Substitutions in a minibinder against a Rotaria PB1 domain-containing protein

The starting design is a 92-residue minibinder with three helices, set against a PB1 domain-containing protein from Rotaria.

Target sequence: MVLFDLMMLSLLEVKSKFGAEFRRFELDRKNPIKFDDFHKLIEDLHGLQNIAFHITYLDKDGELLSINNDTIIEHMLRVYSGLLRIFVQRKGKEIVCQLDRETD

Starting design: PPSRRLSGGYLSRAHRDLPLAGKRIFEDRERRLGPPSPEVEAAMFAFFLALFEEFKRFRDSLPNPVSPEGQAALAAKARELAARYAAFVRSQ

The predicted pose of the binder on its target:
Amino acid sequence: MVLFDLMMLSLLEVKSKFGAEFRRFELDRKNPIKFDDFHKLIEDLHGLQNIAFHITYLDKDGELLSINNDTIIEHMLRVYSGLLRIFVQRKGKEIVCQLDRETD
Amino acid sequence: PPSRRLSGGYLSRAHRDLPLAGKRIFEDRERRLGPPSPEVEAAMFAFFLALFEEFKRFRDSLPNPVSPEGQAALAAKARELAARYAAFVRSQ
């Protein structure tokens, strides 16, 4: 049916993996999320407050590419029509401790 | 509590689940009764679009739609609206 298909064409379905944890959500192609908001969304979804992490996606060629700016997000929203798989990996404890300490 | 800013770009899974339910309800009627007349089709689409606008207003009313509570509320609202759509379609 055309109406329902058109409504769903405005969405990108995303499956996010952090270790054994999976979360699913949708992104609006018509109102592209900014990277800083996307990073906060992933932080909230996986409970990664005060933890340094990086985000990759699996591209059409099977390579893992970093999601680290607005341009990459706009590219993802433009070119992917099915389920987008992203992977969230912790960078390390020392990065979080170094940046969040108010030690002077 | 401090508000959490939610980008307009983030949408819950319910934003997909509701149109999917609408599609299934429409297709089920089509399978049982054949294609609707243009007038019935227009009524079924107009009714669904109004329900989807209600859904969007509901999402905008939530303080934190990303939270587990917000996601549960969105899922419950989508189920309610799908049930209302099914009832409307049965009446057509």

The binder's opening loop runs beside a target strand, with binder Gly9 and Leu11 forming backbone hydrogen bonds to target Asp28 and Glu26. Its helices gather around a target helix bearing Leu3, Phe4, Met7 and Met8. Two salt bridges join binder Arg16 to target Glu13 and binder Lys23 to target Asp5.

All structures and changes in binding described here are computed, not measured. Each round alters the baseline, the best design so far, and every substitution is in the binder.

The first round makes p.Arg13Asp in helix 1, where the arginine lies against target Arg24 despite their like charges. The variant is predicted to bind less avidly than the baseline. Asp13 loses that contact and sits near target Glu26, while binder Arg4 gains a salt bridge to target Asp37. Reversing the charge seems to trade one repulsion for another while giving up packing.

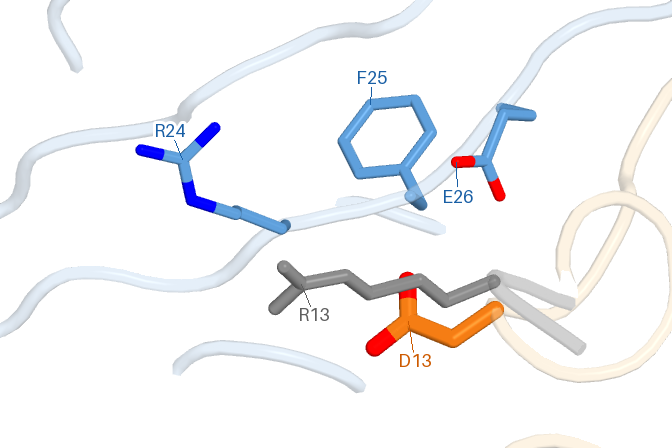
The p.Arg13Asp site, with the old side chain gray, the new one orange and target Arg24, Phe25 and Glu26 blue. Throughout, dashed lines are the polar contacts of just the one model drawn; the description keeps to bonds found in a majority of the models.

Round 2 makes p.Glu41Asp/p.Phe45Met in helix 2. The glutamate grazes target Met1, and the phenylalanine covers target Met1, Leu3 and Phe4. Interaction with the target is expected to be essentially unaffected, and the baseline stands. Asp41 still grazes Met1, and Met45 keeps Met1 and Leu3 but not Phe4, suggesting that this ring contact is dispensable.

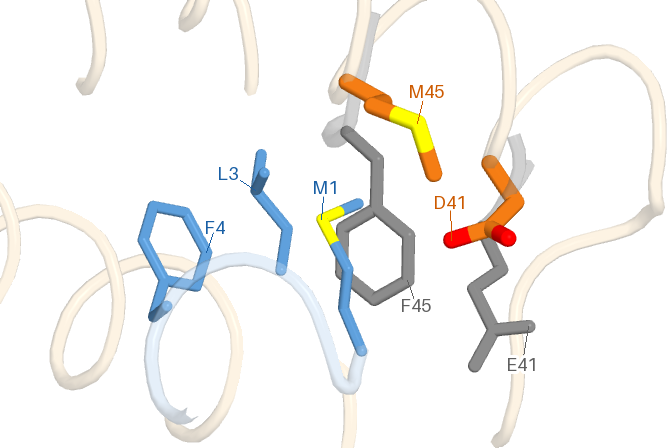
The p.Glu41Asp/p.Phe45Met substitutions with target Met1, Leu3 and Phe4.

In round 3, p.Arg16Tyr replaces the helix 1 arginine that rests on target Leu11 and Glu26 and pairs with target Glu13. The modelled interface becomes weaker. Tyr16 touches target Met8 and Leu11 but cannot form a salt bridge, and binder Arg13 leaves target Arg24. A neutral ring probably suits this acidic patch less well than arginine does.

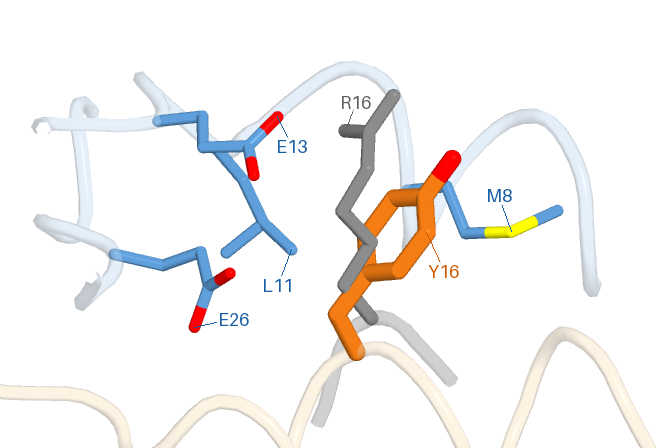
The p.Arg16Tyr site with target Met8, Leu11, Glu13 and Glu26.

Round 4 introduces p.Leu49Trp in helix 2, where the leucine meets target Leu3. Against the baseline, the variant loses on predicted affinity. Trp49 keeps Leu3 and also reaches target Met7, so the contacts alone do not explain the loss. The indole may be too bulky to fit comfortably.

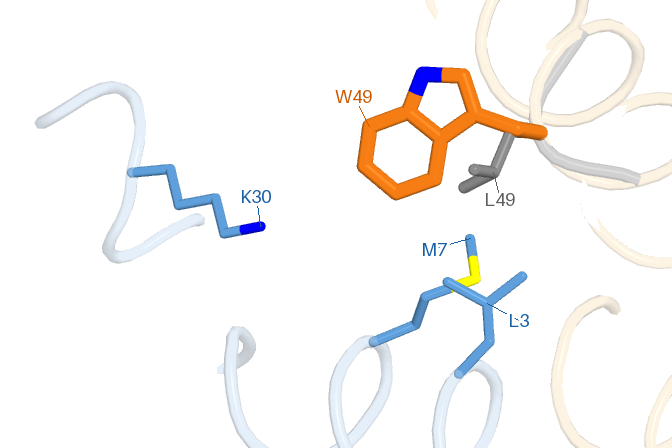
The p.Leu49Trp site, with the old binder laid onto the new pose, beside target Leu3, Met7 and Lys30.

Round 5 tests p.Leu11Ser in the opening loop. This leucine lies against target Leu11, Glu26 and Asp28, besides making its backbone bond to Glu26. The variant is computed to be a weaker binder than the baseline. Ser11 keeps the bond but touches only Glu26, and binder Arg13 again leaves target Arg24. The larger, nonpolar side chain evidently adds something beyond backbone pairing.

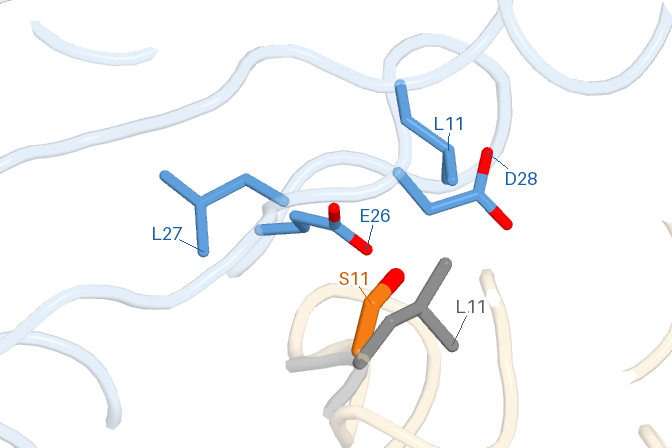
The p.Leu11Ser site with target Leu11, Glu26, Leu27 and Asp28.

Round 6 makes p.Tyr85His in helix 3, where the tyrosine contacts target Phe4. The variant should, by prediction, bind about as avidly as the baseline, which is retained. His85 only brushes Phe4, and binder Pro19 and Leu49 lose touch with target Met7 and Leu3, respectively. These contacts appear to contribute little in this design.

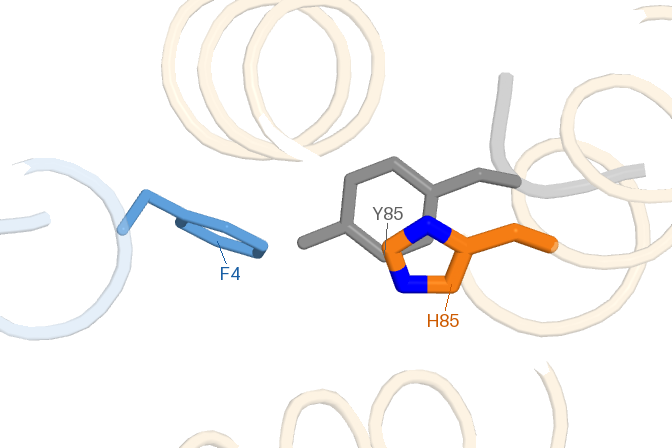
The p.Tyr85His site with target Phe4.

Round 7 makes p.Leu20Tyr/p.Phe52Tyr. The leucine, in helix 1, rests on target Met8, and the phenylalanine, in helix 2, on target Met7. Interaction with the target is predicted to be favoured, and the variant becomes the baseline. Each tyrosine keeps its predecessor's partner. Aromatic rings generally pack well with methionine, which could favour Tyr20, but this round cannot separate the two substitutions.

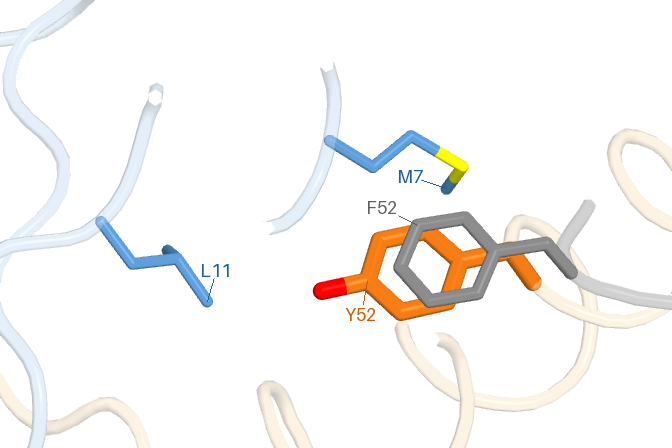
The p.Phe52Tyr site with target Met7 and Leu11.

In round 8, p.Gly9Ala adds a methyl group to the opening loop, where the glycine now lightly touches target Leu27 and Ile33. The modelled interface becomes much weaker. Ala9 grazes those two plus target Glu26 and Leu41, and the backbone pairing shifts. Binder Gly8 bonds to target Asp28, while binder Tyr10 takes over the Glu26 bond from binder Leu11, trading target Phe25 and Leu41 for target Leu11. The original register probably leaves no room for a side chain at position 9.

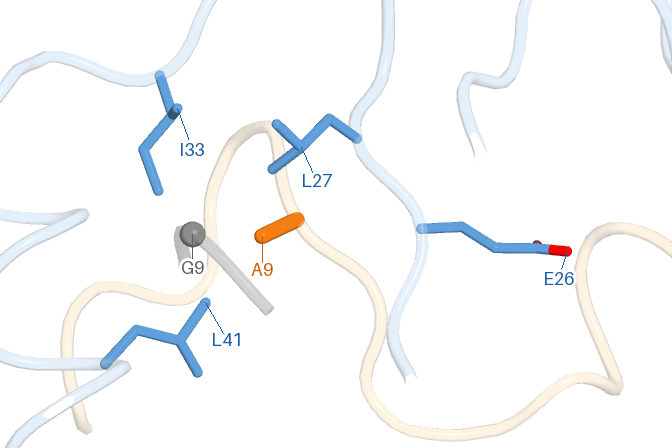
The p.Gly9Ala site with target Glu26, Leu27, Ile33 and Leu41.

Round 9 combines p.Leu6Phe/p.Arg16Lys. The loop leucine touches target Leu41. In this baseline the arginine lies against target Leu11 and Glu26, hydrogen-bonding to the backbone of the former and forming a salt bridge with the latter. The variant loses heavily on predicted affinity. Phe6 keeps Leu41, while Lys16 adds target Met8, drops the backbone bond and moves its salt bridge to target Glu13. Binder Leu11 gains target Leu11, and binder Pro19 loses target Met7. Lysine's poorer hydrogen bonding may matter, but either substitution could be responsible.

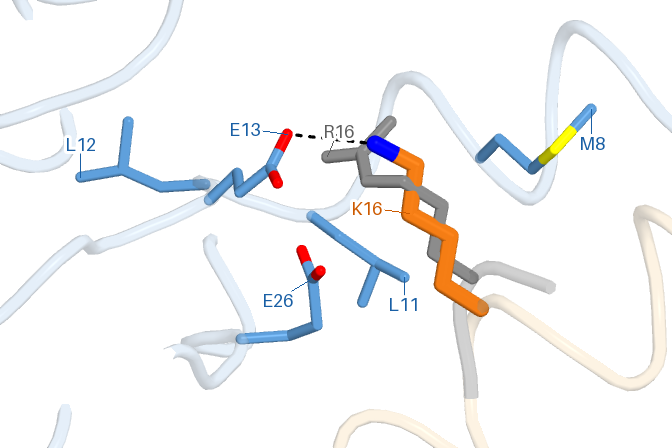
The p.Arg16Lys site with target Met8, Leu11, Leu12, Glu13 and Glu26.

Round 10 makes p.Arg16Lys/p.Phe45Leu, replacing the same arginine and the phenylalanine that now covers target Leu3 and Phe4. The variant is computed to be a far weaker binder than the baseline. Leu45 keeps both partners and adds target Met1, while Lys16 rearranges as before. Suspicion falls on the lysine, common to both rounds, although neither isolates it.

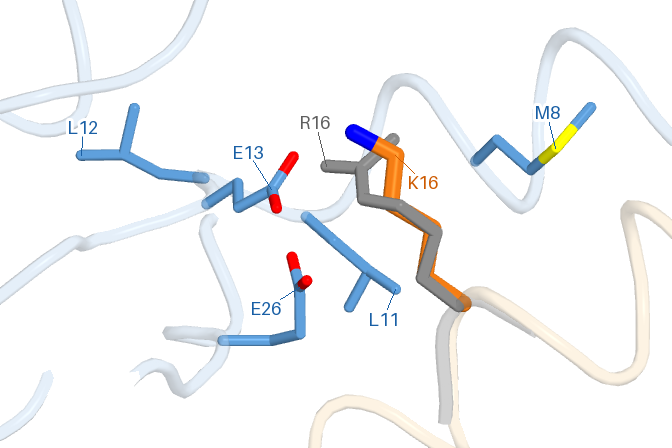
The p.Arg16Lys site in this variant, with target Met8, Leu11, Glu13 and Glu26.

Round 11 tests p.Tyr52Ile, at the ring lying against target Met7. The variant is expected to bind far less avidly than the baseline. Ile52 still touches Met7, but binder Arg16 loses its bond to the backbone of target Leu11. A short, branched side chain probably covers the methionine less well than a flat ring.

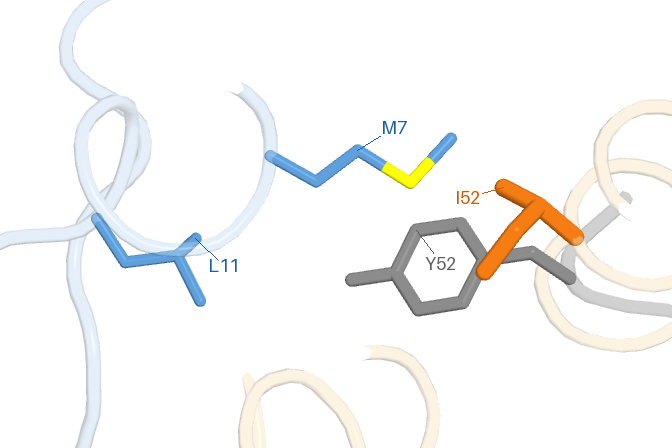
The p.Tyr52Ile site with target Met7 and Leu11.

In round 12, p.Tyr10Leu replaces the loop tyrosine that sits against target Phe25 and Leu41. Interaction with the target is predicted to be strongly disfavoured. Leu10 merely skims target Phe25 and Glu26, and binder Leu11 loses its packing against Glu26. The ring's reach seems necessary to span the target's strand and neighbouring helix and to steady the loop.

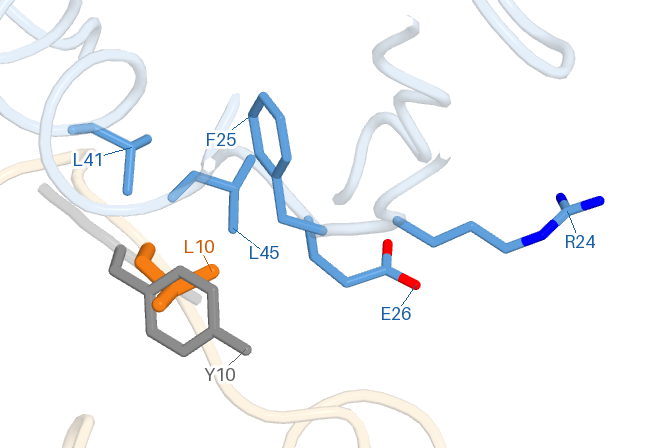
The p.Tyr10Leu site with target Phe25, Glu26, Leu41 and Leu45.

Round 13 makes p.Met44Asn/p.Phe45Asn in helix 2. The methionine has no lasting contact with the target, while the phenylalanine covers target Leu3 and Phe4. The modelled interface becomes neither clearly stronger nor weaker, so the baseline stays. Asn44 likewise stays clear, and Asn45 touches only Leu3. With round 2, this suggests that position 45 is permissive.

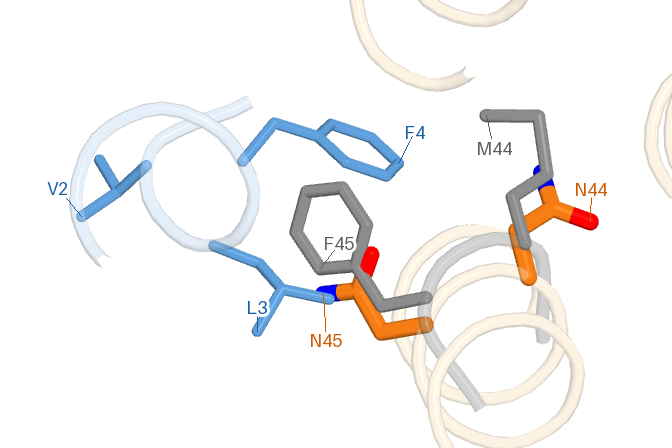
The p.Met44Asn/p.Phe45Asn substitutions with target Val2, Leu3 and Phe4.

Round 14 introduces p.Pro19Ile in helix 1, where the proline contacts target Met7 and Met8. The variant wins on predicted affinity and becomes the baseline. Ile19 keeps both methionines and adds target Phe4. Binder Gly8 gains a hydrogen bond to target Asn31, and binder Arg16 gains target Met8 while losing its backbone bond to target Leu11. Isoleucine probably fills the nonpolar patch better, and it restores a backbone amide hydrogen that may steady the helix.

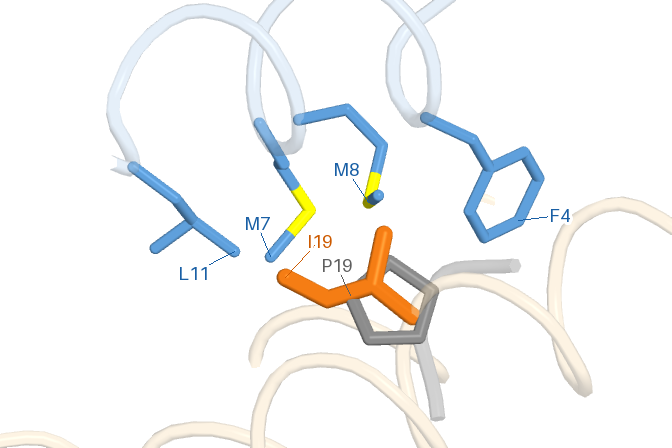
The p.Pro19Ile site with target Phe4, Met7, Met8 and Leu11.

Round 15 makes p.Tyr52Phe, removing the hydroxyl from the ring against target Met7. The variant is computed to be a stronger binder and is carried forward. Phe52 keeps the same partner, so the likely gain is a ring without a polar group to accommodate in nonpolar surroundings. This suggests that Tyr20 supplied the benefit in round 7, although the background has since changed.

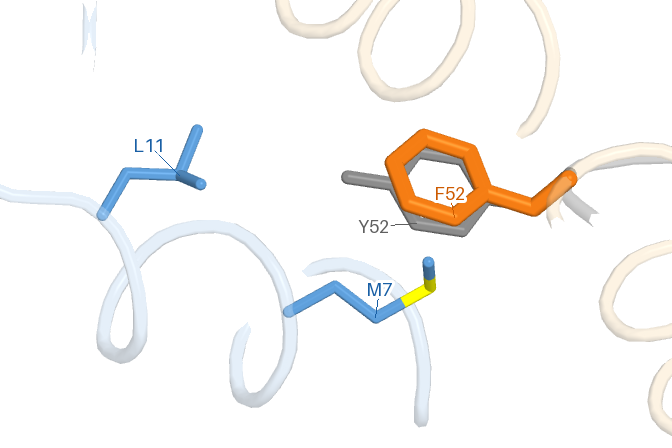
The p.Tyr52Phe site with target Met7 and Leu11.

Round 16 tests p.Arg16Lys alone. The arginine now lies against target Met8, Leu11 and Glu26, with a salt bridge to Glu26. The variant is predicted to bind less avidly than the baseline. Lys16 keeps these contacts and adds a bridge to target Glu13, while binder Ser7 loses target Ile33. The contacts offer little explanation, but arginine's broad guanidinium group may fit better than either lysine or tyrosine.

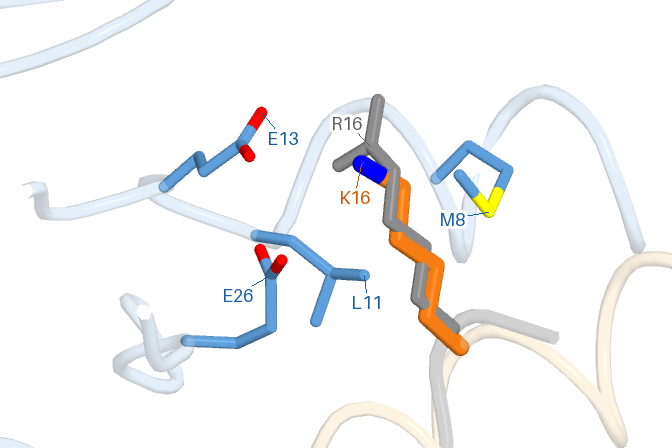
The lone p.Arg16Lys substitution with target Met8, Leu11, Glu13 and Glu26.

The best design is that of round 15, which differs from the start only by p.Pro19Ile/p.Leu20Tyr. Its interface is modelled with confidence, and it is predicted to bind far more strongly than the starting design.

Final design: PPSRRLSGGYLSRAHRDLIYAGKRIFEDRERRLGPPSPEVEAAMFAFFLALFEEFKRFRDSLPNPVSPEGQAALAAKARELAARYAAFVRSQ

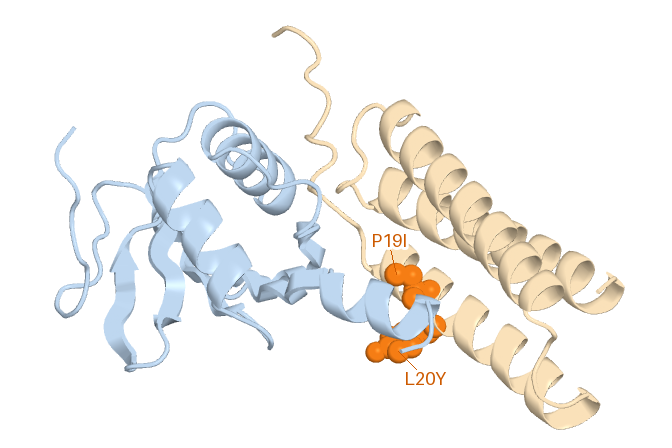
The final complex, with the target pale blue, the binder pale orange and the side chains that differ from the start as orange spheres.

The predictions favour a binder that grips two surfaces of this target. Along the strand from target Phe25 to Asp28, they favour a paired loop with glycine at binder position 9, a ring such as tyrosine at 10 and a nonpolar side chain such as leucine at 11. Beside it, they favour arginine at binder positions 13 and 16, both forming salt bridges to target Glu26 in the best design. Over the helix bearing target Phe4, Met7 and Met8, they favour isoleucine at binder position 19, probably tyrosine at 20, and phenylalanine at 52. Binder Phe26, Phe48 and Lys23 also contact this helix but are untested, while positions 45 and 85 appear tolerant.

The predictions argue against a side chain at binder position 9, smaller residues at 10 and 11, aspartate at 13, lysine or tyrosine at 16, tryptophan at 49, and isoleucine or an added hydroxyl at 52. As Trp49 and Lys16 illustrate, an extra contact need not improve predicted binding.